Changing an antibody against a DUF2188 domain-containing protein

Our target was a DUF2188 domain-containing protein from Bryobacteraceae, with this sequence: MVRANAAEVFWDASKSVWVVRIHVGAEAVRRTCKGTGHDADETALRSLAHQTAQDEGYELEDSAVSIQR

We started from this antibody Fv, numbered sequentially along each chain: VH: QVQLVQSGAEVKKPGSSVKVSCKASGGIDDHFTISWVRQAPGQGLEWMGWILRGFGITNYAQKFQGRVIITADESSNTAYMELNSLKSEDTAVYYCAKGMEEPINEDVTRTDSAFDIWGQGTMVTVSS VL: DIVLTQTPLSLPVSLGDQASISCRSSQSLDDGYGQSRLHWYLQKPGQSPKLLIYKVSNRNSGVPDRFSGSGSGTDFTLKISRVEAEDLGVYFCSQARNGQPITFGAGTKLELK

The structures and outcomes I will describe all come from computer predictions of the interface, and none was measured.

We began with heavy I57F, in CDR-H2, where the isoleucine rested against E8 on a target strand. Scoring placed this variant far below the baseline, our starting design, in predicted binding. The phenylalanine lay against target A6 instead, and contacts shifted elsewhere. The ring was probably too bulky to take the isoleucine's place.

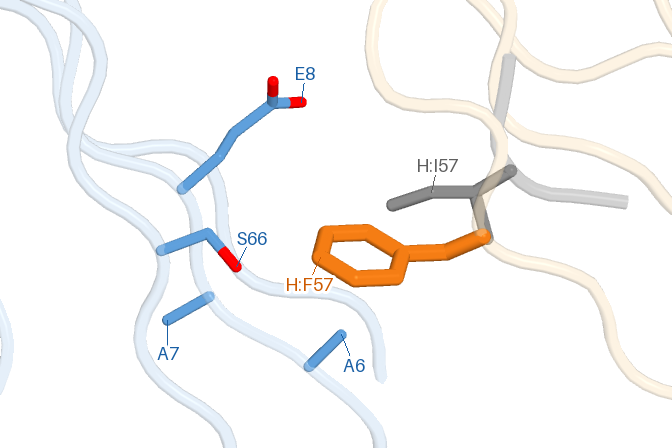
Heavy I57F near target A6 and E8, with the old side chain in gray, the new one in orange and target residues in blue. Dashes in these pictures mark polar contacts in a single prediction; the text follows the consensus of the predictions, so the two can differ.

Next came heavy S113D, in CDR-H3, whose serine touched and hydrogen-bonded to target E27. The variant was predicted to be a far worse binder than the baseline. The aspartate contacted target A26 and lost the bond to E27. Putting a negative charge beside that glutamate likely caused repulsion.

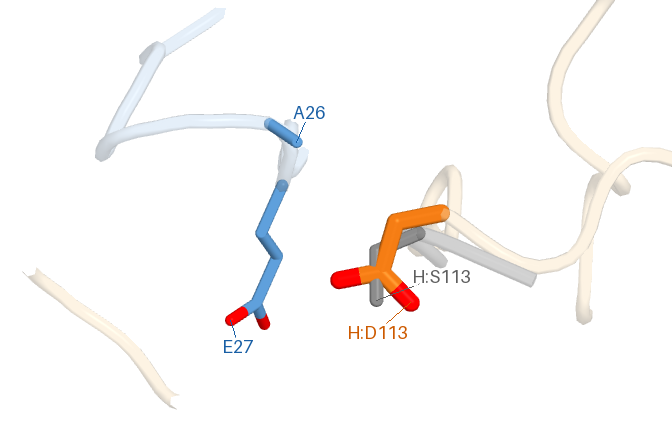
Heavy S113D beside target A26 and E27.

Light Y33F removed the hydroxyl from a CDR-L1 tyrosine that lay against target loop residues V2 and Y58. With this change, the antibody was expected to bind less avidly. The phenylalanine found no lasting contact, and heavy L52 and F55 lost some packing too. A polar tip may help hold a side chain here.

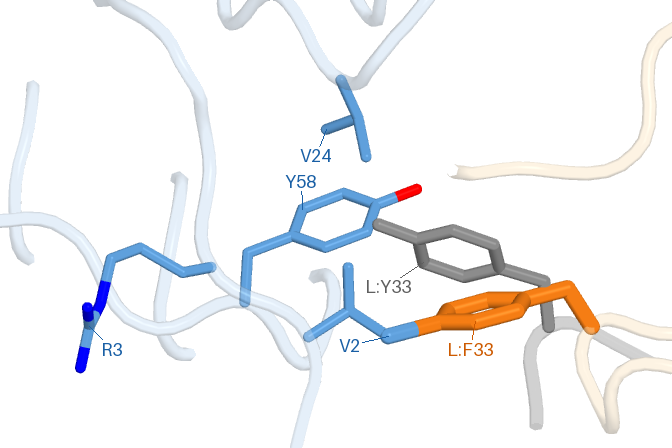
Light Y33F with target V2, R3, V24 and Y58.

Heavy E101Q neutralized a CDR-H3 glutamate that formed a salt bridge with target R30. In predicted binding, the advantage went to the variant, which became the baseline. The glutamine made no consistent contact, while heavy W50 settled against target G25 and A26, and heavy T111 against target A28. Those contacts also arose in the I57F variant, so they cannot readily explain the gain. Perhaps this acid-rich loop benefited from shedding a charge.

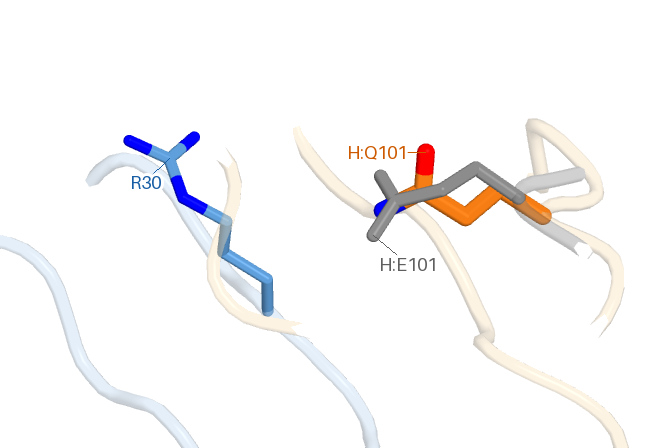
Heavy E101Q and target R30.

Heavy D112L replaced another CDR-H3 acid, this one close to the like charge of target E27. It left the antibody a stronger binder in the model, and we carried it forward. The leucine only grazed E27, so relief of repulsion seems a likelier reason than new packing, at least in this version of the antibody.

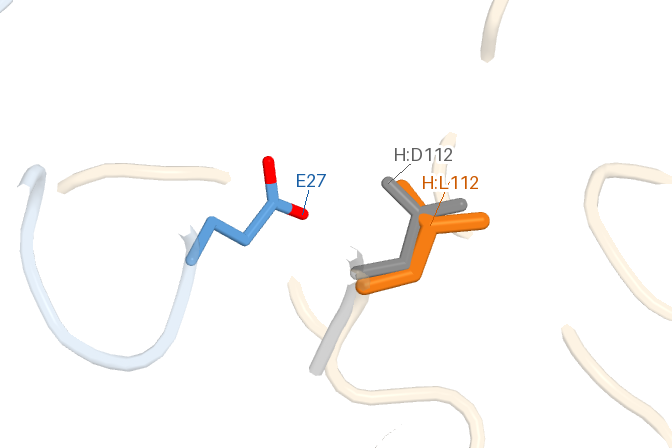
Heavy D112L beside target E27.

Heavy T33Y enlarged a CDR-H1 threonine that touched target A26. Predicted binding came out about level with the baseline, so the threonine stayed. The tyrosine spread across target G25, A26 and E27 and hydrogen-bonded to the backbone of G25 and E27. Burying those polar groups may have cost as much as the bonds returned.

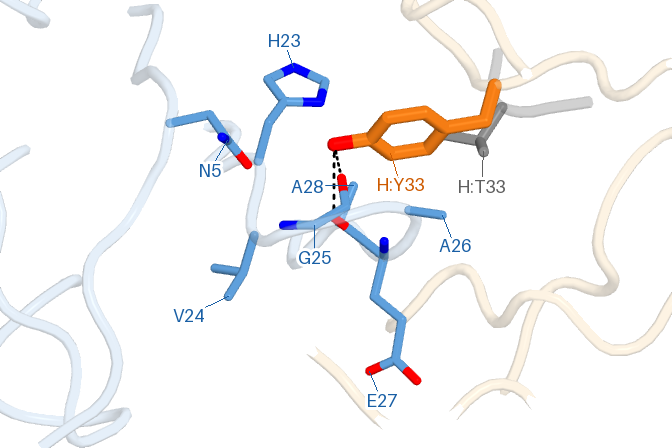
Heavy T33Y near target G25, A26 and E27.

Then we tried heavy D107L. This CDR-H3 aspartate paired backbone to backbone with target T32, made a further hydrogen bond to it, and formed a salt bridge with target K34. The variant was modelled as about as good a binder as the baseline and was set aside. Leucine kept the backbone bond and leaned on T32 and K34, suggesting that the charge was dispensable.

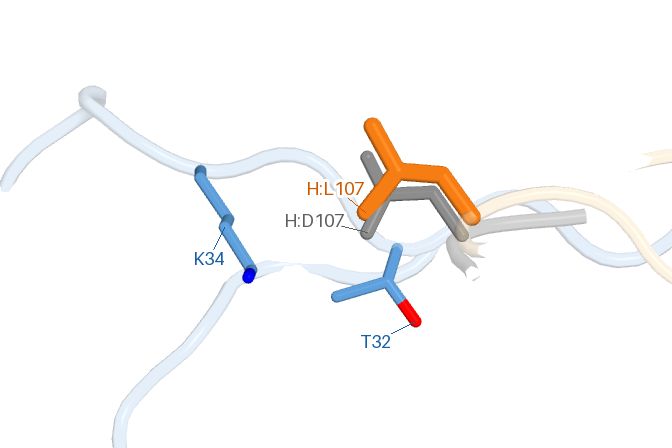
Heavy D107L with target T32 and K34.

Heavy F55Y added a hydroxyl to the CDR-H2 ring lying against target E8. The prediction was that the antibody would bind much as before, and we kept phenylalanine. The tyrosine touched target A6 and E8 and hydrogen-bonded to E8 and S66. Such bonds may merely replace bonds to water.

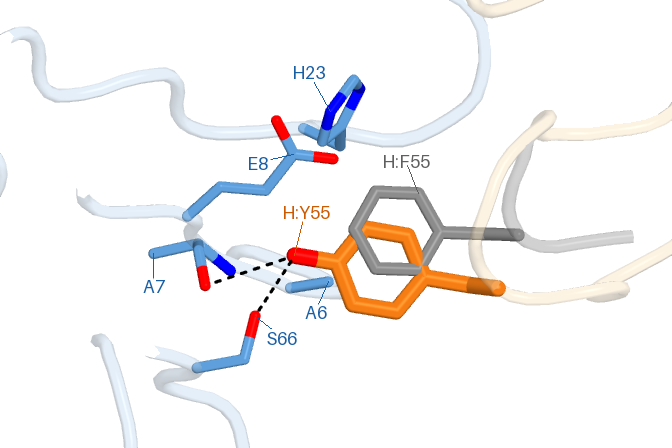
Heavy F55Y near target A6, E8 and S66.

Heavy W50F shrank the CDR-H2 ring that covered target G25 and A26. Against the baseline, computed binding was roughly a tie, and tryptophan remained. Phenylalanine reached only A26, but heavy L52, F55 and I57 picked up target contacts, which may have compensated.

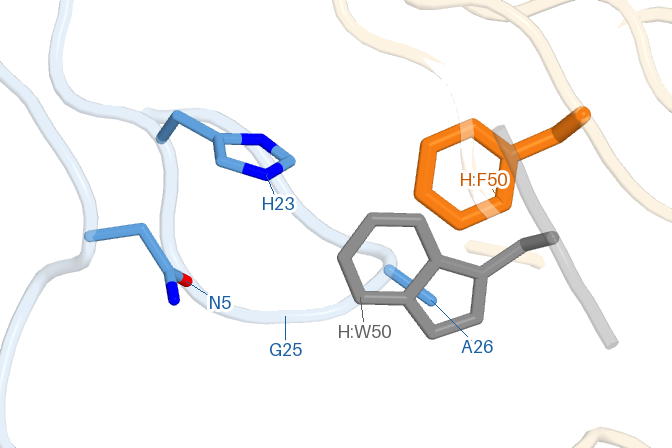
Heavy W50F near target G25 and A26.

With heavy D107S we returned to the aspartate that bonded to target T32 and K34. This left an about equally good binder by prediction, and the baseline stood. Serine retained only the backbone bond to T32. All the side chains tried here shared that bond, so it probably mattered more than their chemistry.

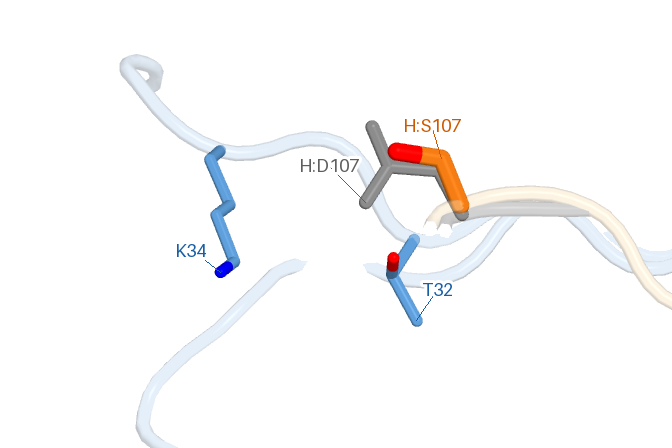
Heavy D107S with target T32 and K34.

Heavy T109L changed a CDR-H3 threonine whose backbone paired with target R30. The predictions placed it below the baseline. Leucine preserved the pairing and added contact with R30, so the contacts do not explain the drop. Threonine branches close to the backbone and favors extended strands, which may have steadied this segment.

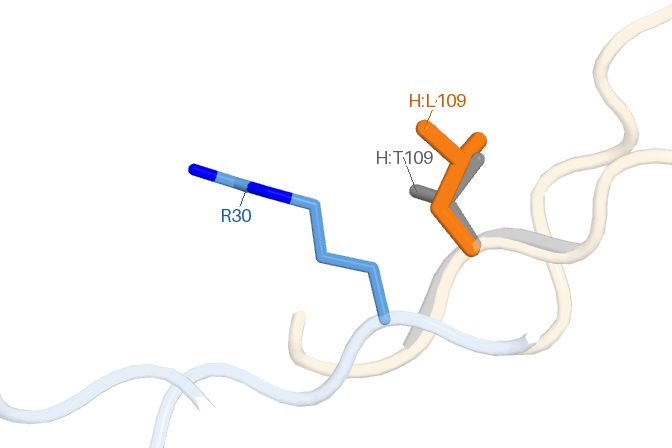
Heavy T109L against target R30.

Heavy D30V replaced a CDR-H1 aspartate that only brushed target R21. The variant was predicted to bind about as well as the baseline and was not kept. Valine stayed just as marginal, so this position probably contributed little.

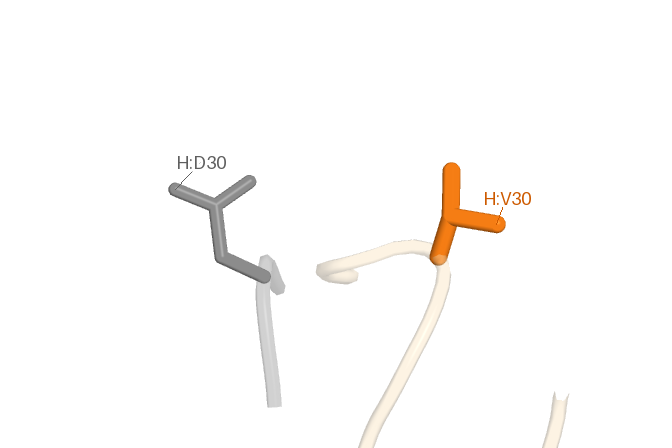
Heavy D30V, with the old binder laid onto the new pose and no target residue close enough to draw.

The next variant combined heavy S113A with light Y33R, G99P and P101V. By now heavy S113 only skimmed target A26 and E27, while light Y33 and the CDR-L3 residues G99 and P101 had no stable target contact. With these changes, the antibody was expected to bind more avidly, and all were carried forward.

Heavy A113 nestled against target A26 and E27, its backbone hydrogen-bonding to E27. Light R33 reached the target helix, bonding to the backbone of D55 and touching E56. Light P99 fitted against target V2, V24 and E27 and paired with the A26 backbone, while light V101 made no lasting contact. A closer fit around this target loop plausibly helped, but we cannot credit any single change.

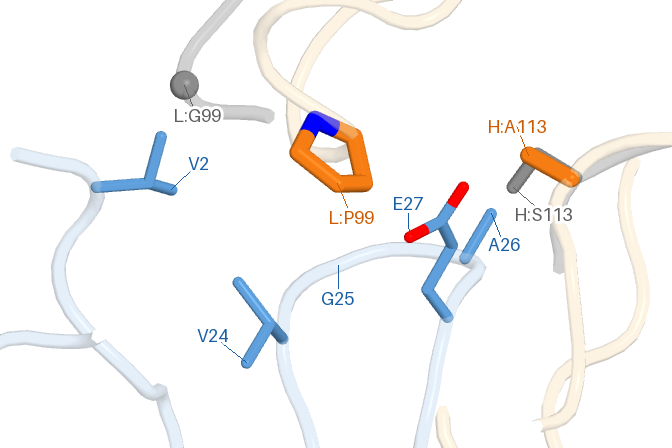
Light G99P and heavy S113A near target V2 and V24 through E27, with the old binder laid onto the new pose.

Heavy R53L changed a CDR-H2 arginine that had no persistent target contact. The comparison of predicted binding was close to a draw, so arginine stayed. Leucine did not engage the target either, which likely explains the indifference.

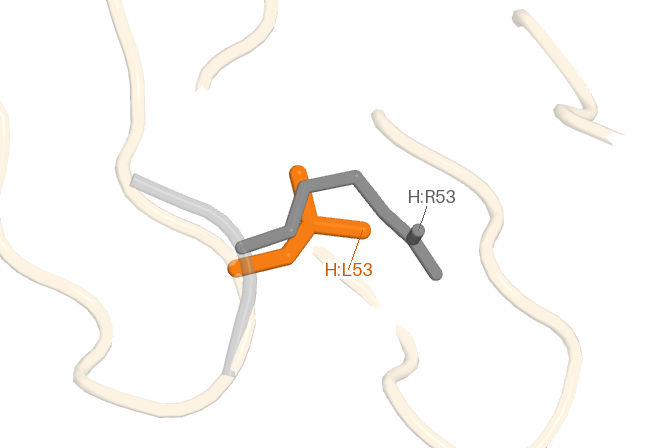
Heavy R53L, with no target residue close enough to draw.

Light R37Y replaced a CDR-L1 arginine that lay against target E27 and formed a salt bridge with it. Modelled binding remained about the same, and we retained arginine. Tyrosine scarcely reached E27, but heavy D107 gained a hydrogen bond to target T32 and heavy R110 touched target V29, possibly offsetting the loss.

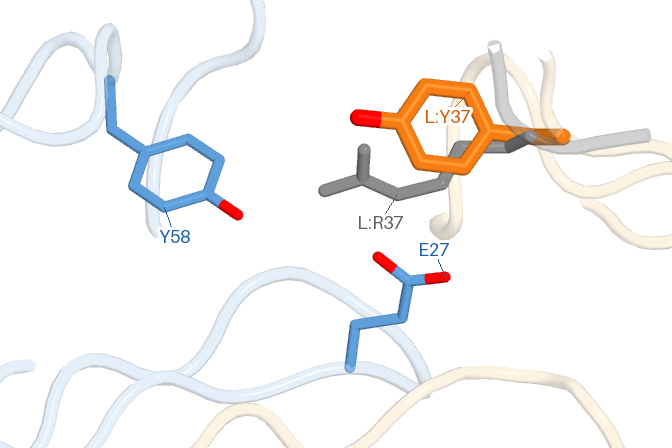
Light R37Y with target E27 and Y58.

Heavy L112D restored the original aspartate where leucine was just grazing target A26 and E27. This variant ranked about level with the baseline in predicted binding, and leucine stayed. The like charges were neighbors again, but heavy R110 now formed a salt bridge with E27, perhaps softening the repulsion. The earlier benefit of leucine apparently depended on its surroundings.

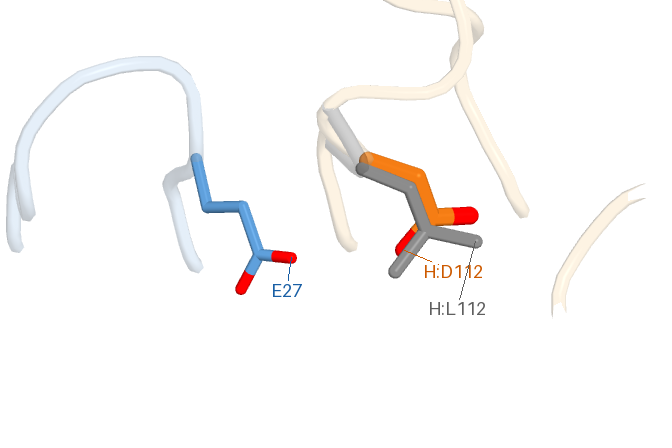
Heavy L112D beside target E27.

The best design overall carried heavy E101Q, D112L and S113A with light Y33R, G99P and P101V. It had a confidently modelled interface and was predicted to bind far better than the start. Here is its sequence: VH: QVQLVQSGAEVKKPGSSVKVSCKASGGIDDHFTISWVRQAPGQGLEWMGWILRGFGITNYAQKFQGRVIITADESSNTAYMELNSLKSEDTAVYYCAKGMQEPINEDVTRTLAAFDIWGQGTMVTVSS VL: DIVLTQTPLSLPVSLGDQASISCRSSQSLDDGRGQSRLHWYLQKPGQSPKLLIYKVSNRNSGVPDRFSGSGSGTDFTLKISRVEAEDLGVYFCSQARNPQVITFGAGTKLELK

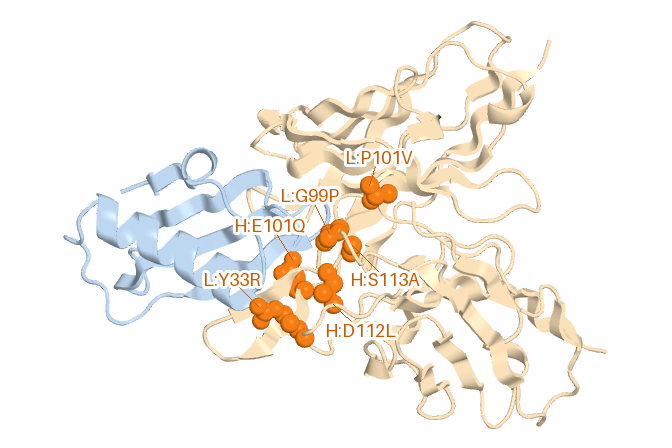
The final complex, with the target in pale blue, the binder in pale orange and side chains that differ from the start as orange spheres.

So what does this target want? The predictions favor an extended CDR-H3 whose backbone, at heavy 107, 109 and 111, pairs with target T32, R30 and A28. Heavy 107 can vary, but heavy 109 prefers threonine to leucine. Around target V24 through E27, they favor an aromatic ring at heavy 50 and a small, uncharged residue at heavy 113, the latter seen in the best design alongside proline at light 99 and arginine at light 33. Near target A6 and E8, either phenylalanine or tyrosine suits heavy 55.

The predictions also prefer glutamine to glutamate at heavy 101 and, depending on context, leucine to aspartate at heavy 112. They argue against aspartate at heavy 113 and phenylalanine at heavy 57 or light 33. Individual salt bridges often proved expendable, and extra contacts alone did not ensure better predicted binding.